An arginine stands on one of the beta strands of our target, a long, positively charged side chain on a surface that also offers greasy and acidic groups. The target is an antirepressor C-terminal domain-containing protein from Serratia, possibly just one domain of it, and our binder is a 122-residue nanobody.

Here is the target: MANKSEVPKDSADLPSLSEDCDRLRNLSDVGDSFGYGRTRFYQWCRGRGFLTLMNAPSAEMISAGYMVTTLSENGYSRVYVTEEGFNFVGDAFREDIQKRMVKL

And here is the starting nanobody: QVQLVESGGGSVQPGESLRLSCQASGRISNFIAMAWYRQAPGKQRELVARIYNAGGTKYGDSAWGRFTISRDNTRNTVYLQMTSLNVEDTAVYYCNGLEIIDTRRVKSEQYWGRGTQVTVSS

This is the structural model for those sequences.
């Protein structure tokens, strides 16, 4: 069945798509965005229950679509944060910073 | 090169259901996410539903509560179960696959199907 003129011109050139909606970030880049290095950021994530003690995404983060995992070509697990996850983690991070400032 | 082919579109009346299928020529497990988008005449393409390889899902505002995305890795197929359809759901529905091509830099590529028409009219 032939498509109407609504078919995209080129998949690489889809003007109505937001590339931000498909954006993935590794955890260290997310930490950098908030001013934390990898070690501090992972520790904070574990404390919030976003990562397990083995640095895997918690079941909650997976089911919500906030974090995803895949294997690198070397077979090591890598964790990525979705755009929705970045916003969620960022909100949680700003909340924790605000709480510390209120509790002087 | 992976090709995505949608099927299951058609004409239905308001309140009816449809199930869309997206068959991949390669393994869908190579995609970190697969999704359904739609575009109605005169409107921008919008996310309907996305499923990540770990099982997490996201739904667009228009689909919430009515549509369900799922995947079957053995059949290399992603589904969109649509219920309680209304006229505003009339659109071309596109299958999308997202593959990470550089894990360190988090570079990705998108793959698109040609689309399948869904028309809801009384």

That arginine is the target's Arg78. Numbering runs sequentially along each chain, with no antibody scheme. Every structure and every change in binding comes from computation, and none has been confirmed by measurement. Each mutant is built on the best nanobody so far, which we call the reference, and compared with it.

We begin with Tyr52Phe, which removes a hydroxyl in CDR2. The starting nanobody has no reliable pose, so the tyrosine has no known partners. Our model estimates that the substitution diminishes binding. The mutant has no reliable pose either, leaving no contacts to explain why.

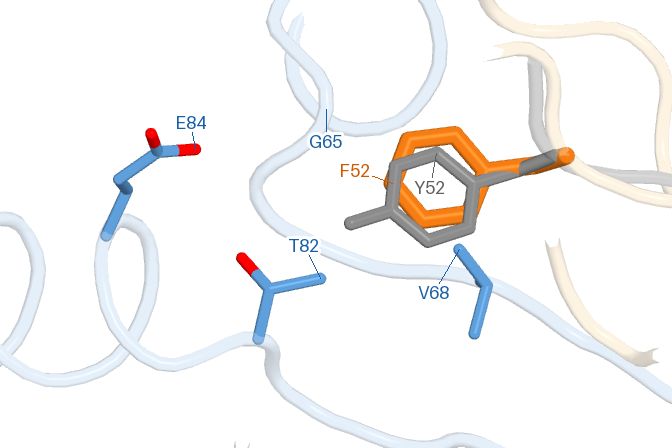
Tyr52Phe, with the old side chain in gray, the new one in orange, and the target's Gly65, Val68, Thr82 and Glu84 in blue. Each close-up shows one of several predicted models, with close polar atoms joined by dashes; the discussion ignores those that don't recur across predictions.

Arg104Phe trades a charge in CDR3 for an aromatic ring, again with no known contacts to start from. The mutant is predicted to underperform the reference. Its placement stays uncertain and the cause unclear.

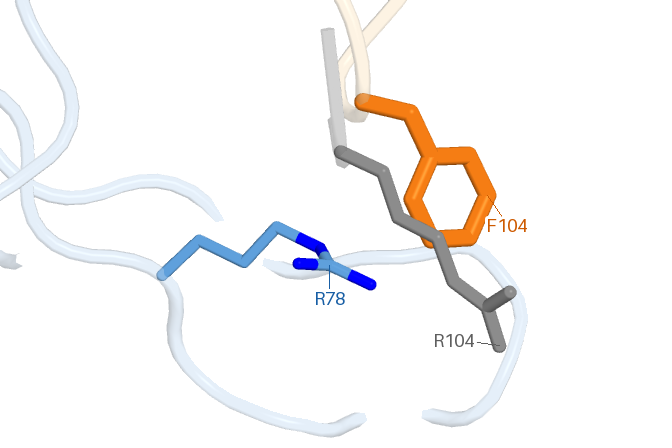
Arg104Phe beside the target's Arg78.

Lys58Glu reverses a charge in CDR2, where the lysine's partners are likewise undefined. Predicted affinity worsens. With no dependable pose, we cannot trace that to any particular repulsion.

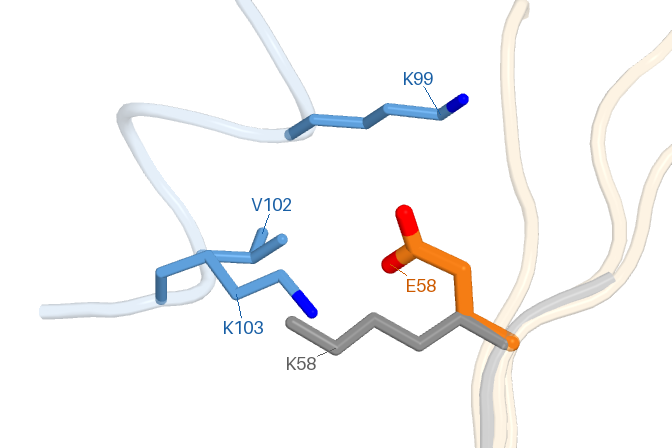
Lys58Glu, with the earlier binder overlaid on the mutant's pose, near the target's Lys99, Val102 and Lys103.

Ala54Asp adds a small acid to CDR2, replacing an alanine with no assigned contacts. This mutant is expected to gain a great deal of affinity, and it becomes the reference. A credible pose appears, with Asp54 resting against the target's Ile62 and Val68 and hydrogen bonding to the backbone of Thr69. A short carboxylate may be just the thing to fasten the loop against that strand.

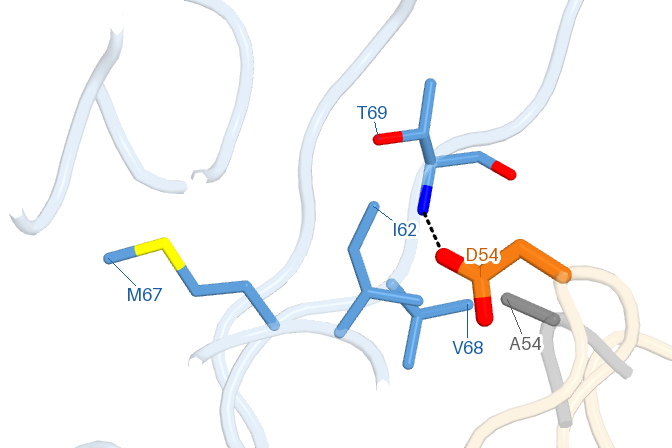
Ala54Asp with the target's Ile62, Met67, Val68 and Thr69.

Now take Tyr52Ser + Thr57Gly + Leu98Ile. In CDR2, Tyr52 lies against the target's Gly65, Val68 and Thr82, while Thr57 brushes Ser63, Ala64 and Gly65. In CDR3, Leu98 grazes the target's Asp22 and Leu24. We estimate much weaker binding, and the pose is no longer trustworthy. Losing the ring's broad contact is a plausible cause, though the substitutions cannot be separated.

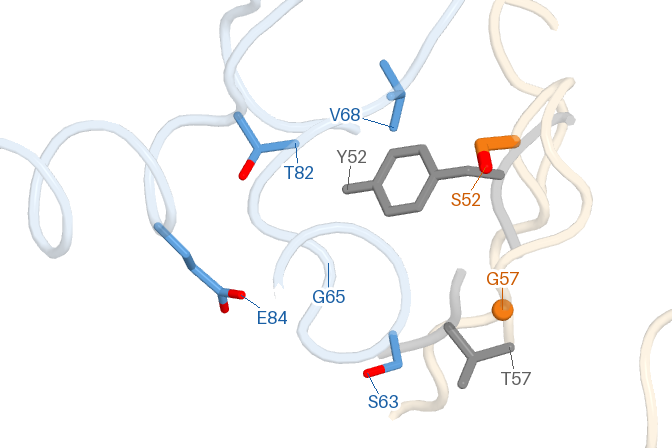
Tyr52Ser and Thr57Gly with the target's Ser63, Gly65, Val68, Thr82 and Glu84.

Lys58Arg + Gln110Ser changes a lysine that leans on the target's Glu84 and a CDR3 glutamine that hydrogen bonds to its Asp22. In the model this pair outperforms the reference, so we keep both. The pose shifts, and Arg58 adds a hydrogen bond to the target's Ala64 backbone while staying against Glu84. Ser110 only skims Asp22. Arginine's longer, broader head may suit this patch, but neither substitution can take sole credit.

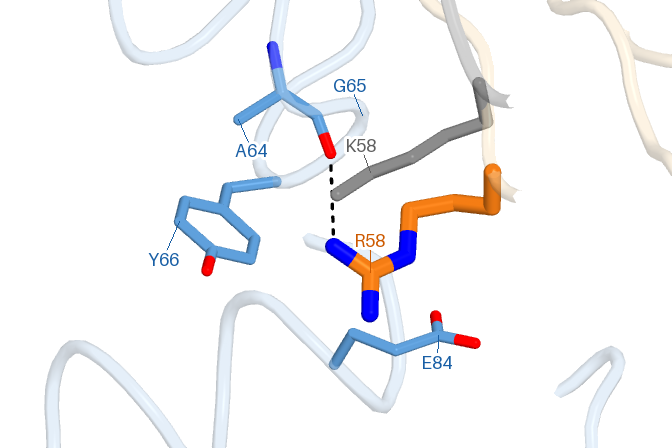
Lys58Arg with the target's Ala64, Gly65, Tyr66 and Glu84.

Ile32Pro + Asp54Ala + Thr103Arg involves all three CDRs. Ile32, in CDR1, nestles among the target's Leu24, Val68, Thr70 and Tyr80, and Asp54 holds the Thr69 backbone. Thr103, in CDR3, touches the target's Arg78 and bonds through its own backbone to Asn26. Predicted affinity falls sharply, and no convincing pose remains. Undoing Asp54 could be enough, although proline may also distort CDR1 and the new arginine may repel Arg78.

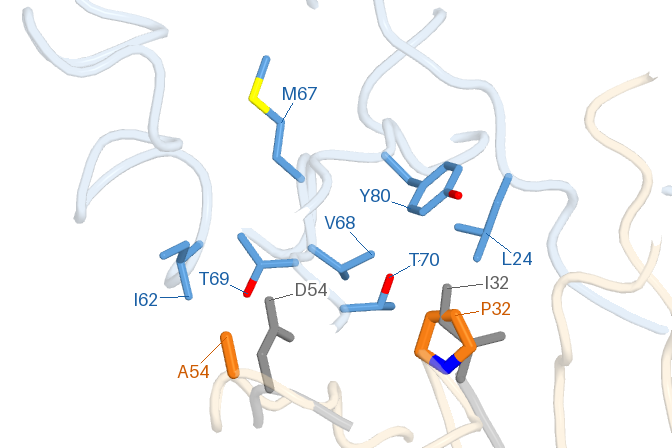
Ile32Pro and Asp54Ala with the target's Leu24, Ile62, Val68, Thr69, Thr70 and Tyr80.

In Arg58Lys + Ser110Thr, we replace the arginine that reaches the target's Ala64 and Glu84, and the serine that skims its Asp22. The mutant is expected to lose affinity. Lys58 keeps Glu84 but misses the Ala64 bond, and Thr110 finds no lasting partner. As the pose moves, the binder's Thr103 loses its bond to Asn26 and its Arg104 approaches the target's Arg78. Lost bonds and crowded positive charges could both contribute.

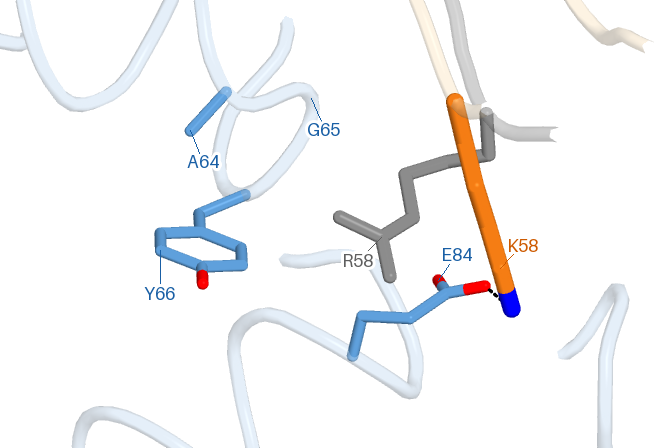
Arg58Lys with the target's Ala64, Gly65, Tyr66 and Glu84.

Thr103Glu puts an acid where the threonine meets the target's Asn26 and Arg78. Our model finds binding about unchanged, and the reference stays. Glu103 forms a salt bridge with Arg78 and contacts the target's Ser72, but the backbone bond to Asn26 is gone. The gain and the loss may simply cancel.

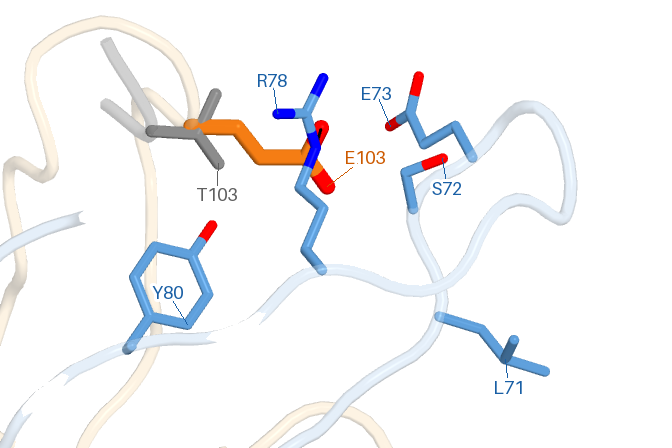
Thr103Glu with the target's Ser72, Glu73, Arg78 and Tyr80.

Consider Gly56Val + Arg58Ser + Ser110Gly. Gly56, in CDR2, lightly touches the target's Ile62, Ser63 and Gly65, Arg58 engages its Ala64 and Glu84, and Ser110 sits by its Asp22. The prediction puts this mutant far below the reference, with no settled pose. Valine may crowd the loop, or serine may be too short at position 58, but we cannot tell which matters.

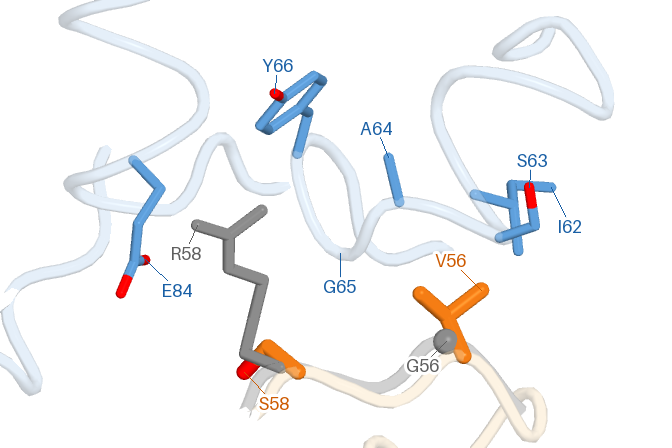
Gly56Val and Arg58Ser, overlaid on the reference pose, with the target's Ile62, Ser63, Ala64, Gly65 and Glu84.

Asn53Ile swaps a polar CDR2 side chain for a hydrophobic one, where the asparagine just brushes the target's Val68, Thr69 and Thr70. Computed affinity improves, and this becomes the reference. Isoleucine makes the same light contacts, so they do not explain the gain. The pose does shift, bringing the binder's Arg50 against the target's Asp22, which suggests an indirect effect.

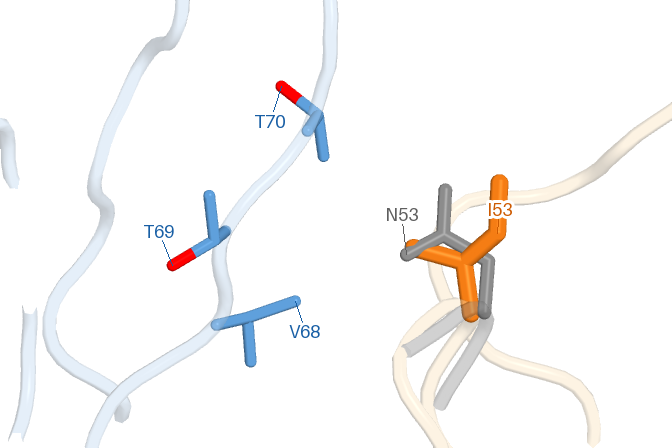
Asn53Ile with the target's Val68, Thr69 and Thr70.

Ile32Glu + Thr103Gln alters the isoleucine among the target's Leu24, Val68, Thr70 and Tyr80, and the threonine by its Asn26 and Arg78. We expect a large loss of affinity, and the model can no longer place the binder reliably. Since position 103 has tolerated the similarly shaped glutamate, the likelier cause is a charge pushed into the hydrophobic patch at position 32.

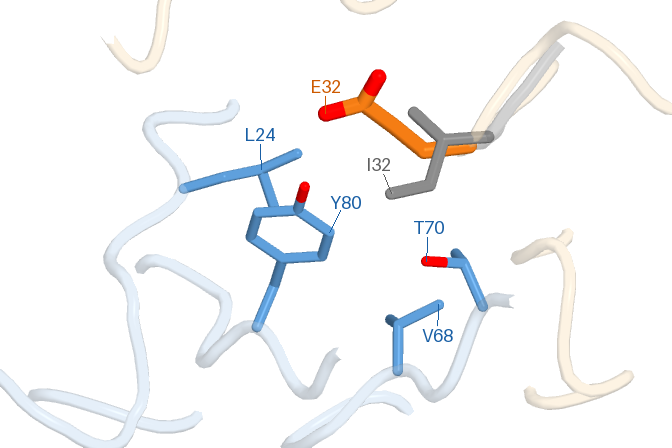
Ile32Glu, overlaid on the reference pose, with the target's Leu24, Val68, Thr70 and Tyr80.

Thr103Asp brings a shorter acid to that same spot by the target's Asn26 and Arg78. Estimated binding hardly changes, so we keep the threonine. Asp103 hydrogen bonds to the target's Tyr80 instead. In the shifted pose, the binder's Arg45 and Tyr94 reach the target's Leu17 and Leu14, respectively, while its Ile32 leaves Thr70 and its Arg104 loses a backbone bond to Asn26. It looks like an even exchange.

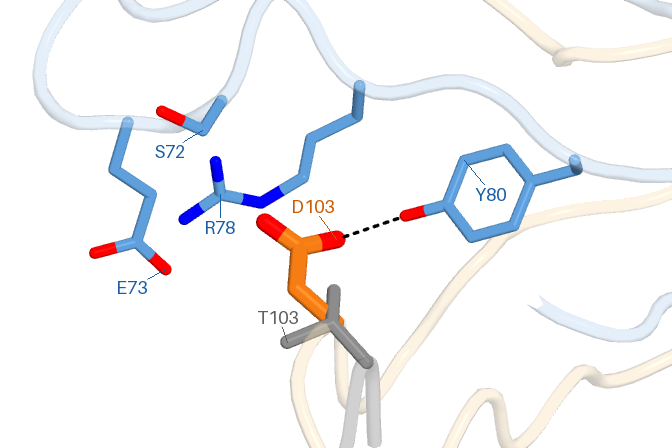
Thr103Asp with the target's Ser72, Glu73, Arg78 and Tyr80.

Asp54Gln lengthens and neutralizes the side chain that rests on the target's Val68 and bonds to its Thr69 backbone. The mutant is predicted to underperform the reference. Yet Gln54 keeps both interactions and adds contact with Ile62 and further bonding to Thr69. The cost may lie elsewhere: the pose shifts, the binder's Thr103 lets go of Asn26 and Arg78, and its Arg104 nears that like charge. A richer local fit need not help the whole interface.

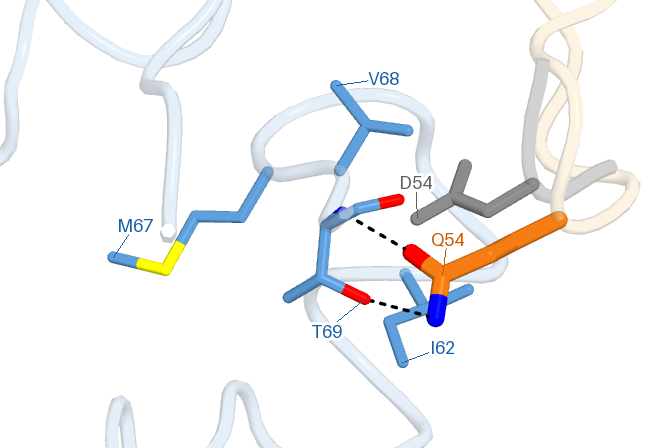
Asp54Gln with the target's Ile62, Met67, Val68 and Thr69.

Both substitutions in Arg104Asp + Ser108Thr fall in CDR3, where Arg104 bonds through its backbone to the target's Asn26 and Ser108 has no regular partner. Predicted affinity holds level, and neither is kept. Asp104 retains that bond and forms a salt bridge with the target's Arg78, while Thr108 grazes Leu24. The binder's Arg50 loses its close fit against Asp22 as the pose moves, perhaps offsetting the gain.

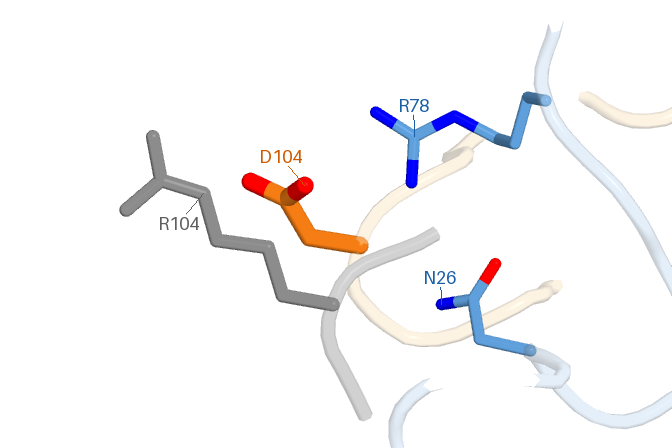
Arg104Asp with the target's Asn26 and Arg78.

Arg58Tyr replaces an arginine that, in the current pose, simply lies against the target's Glu84. This mutant is expected to match the reference, which stays. Tyr58 also lies against Glu84. With a shift in pose, the binder's Tyr52 and Ser110 gain hydrogen bonds to the target's Glu84 and Asp22, respectively, and its Arg50 loses a salt bridge to Asp22. A large, flat group may serve at position 58 even without a charge.

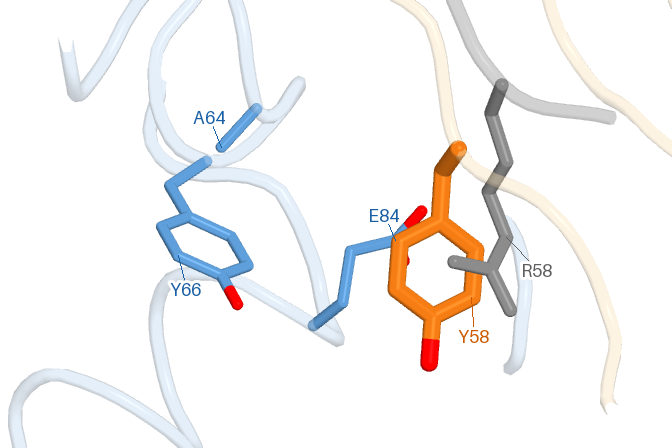
Arg58Tyr with the target's Ala64, Tyr66 and Glu84.

Next is Tyr52Arg + Arg58Gln + Ser108Asn. Tyr52 now hydrogen bonds to the target's Asp22 and covers Gly65, Val68 and Thr82. Arg58 meets the target's Glu84, and Ser108 is free. Our model estimates far weaker binding and offers no dependable pose. Every mutant lacking Tyr52 has fared worse, so its loss is a reasonable suspect, though it is not isolated here.

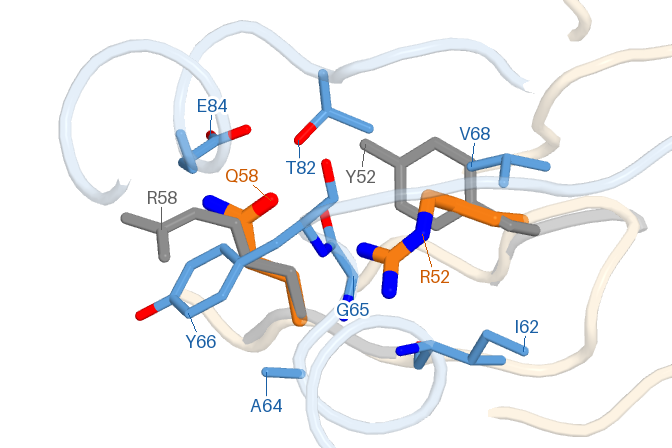
Tyr52Arg and Arg58Gln, overlaid on the reference pose, with the target's Gly65, Val68, Thr82 and Glu84.

Leu98Asn puts a polar group where leucine presses on the target's Leu24. In the prediction it performs like the reference and is not adopted. Asn98 makes no persistent contact, and the binder's Ile32 slips off the target's Thr70 as the pose adjusts. Apparently neither contact contributes much.

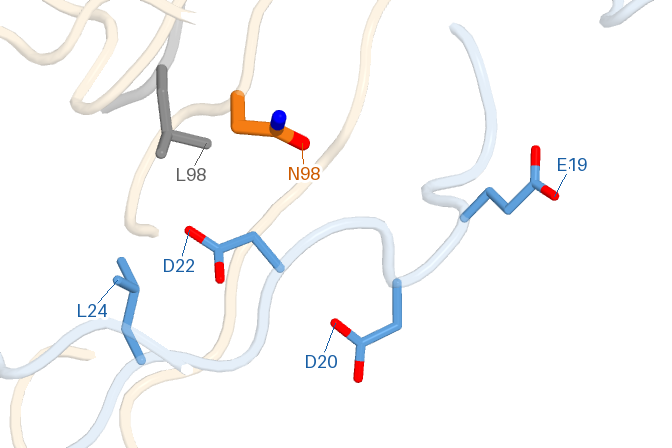
Leu98Asn with the target's Glu19, Asp20, Asp22 and Leu24.

Now Ile32Val + Thr103Glu + Ser108Thr. Ile32 sits among the target's Leu24, Val68, Thr70 and Tyr80, Thr103 meets its Asn26 and Arg78, and Ser108 remains unengaged. Predicted affinity improves, and we carry all three forward. Val32 keeps Leu24 and Val68, Glu103 contacts Ser72 and forms a salt bridge with Arg78, and Thr108 brushes Leu24. The shifted pose costs the binder's Arg50 its bridge to Asp22 and its Val106 a contact with Arg25. Thr103Glu alone was neutral on an earlier reference, so the smaller valine may help, or the benefit may need the combination.

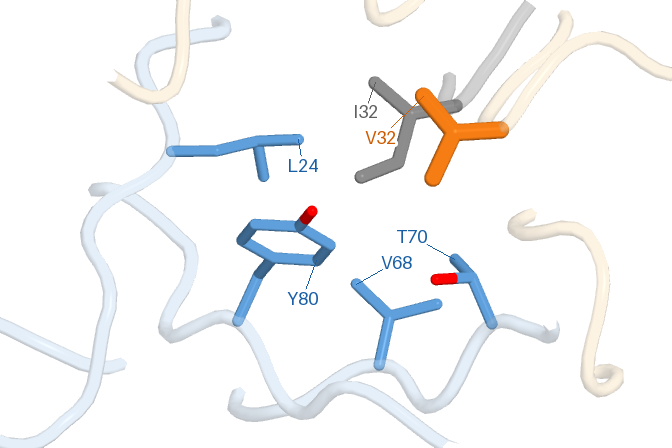
Ile32Val with the target's Leu24, Val68, Thr70 and Tyr80.

That mutant is our best overall, with a confidently modelled interface and far better predicted binding than the start. It carries Ile32Val + Asn53Ile + Ala54Asp + Lys58Arg + Thr103Glu + Ser108Thr + Gln110Ser.

Its sequence is: QVQLVESGGGSVQPGESLRLSCQASGRISNFVAMAWYRQAPGKQRELVARIYIDGGTRYGDSAWGRFTISRDNTRNTVYLQMTSLNVEDTAVYYCNGLEIIDERRVKTESYWGRGTQVTVSS

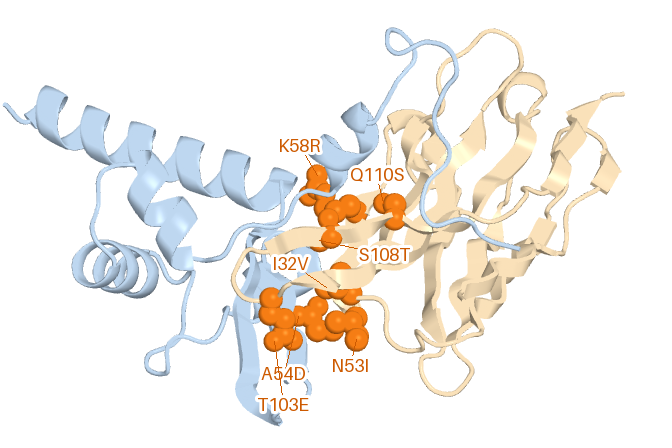
The whole final complex, with the target in pale blue, the binder in pale orange, and side chains that differ from the start as orange spheres.

So what does this target want? The predictions favor, above all, a CDR2 seated against the target's Val68 and Thr69. That means a short aspartate at binder position 54 to bond to the strand's backbone, tyrosine at 52 to cover Gly65, Val68 and Thr82, and isoleucine over asparagine at 53. Beside the target's Glu84 they favor arginine or tyrosine at 58, with the binder's Arg50 supplying a salt bridge in the final model.

The target's Leu24, Val68 and Tyr80 form a patch that suits hydrophobic side chains, here the binder's Val32, Ile100 and Val106. At the edges, the binder's Ser110 bonds to Asp22, its Glu109 pairs with Lys4, and its framework Trp112 makes a backbone bond with Asn3, though none of these is tested alone.

The predictions argue against replacing the binder's Tyr52, against alanine or glutamine at 54, and, less certainly, against proline or an acid at 32. As for the target's Arg78, where we began, they favor keeping positive charge away. An acid at binder position 103 or 104 can pair with it, but that salt bridge comes with a predicted gain only when other substitutions accompany it.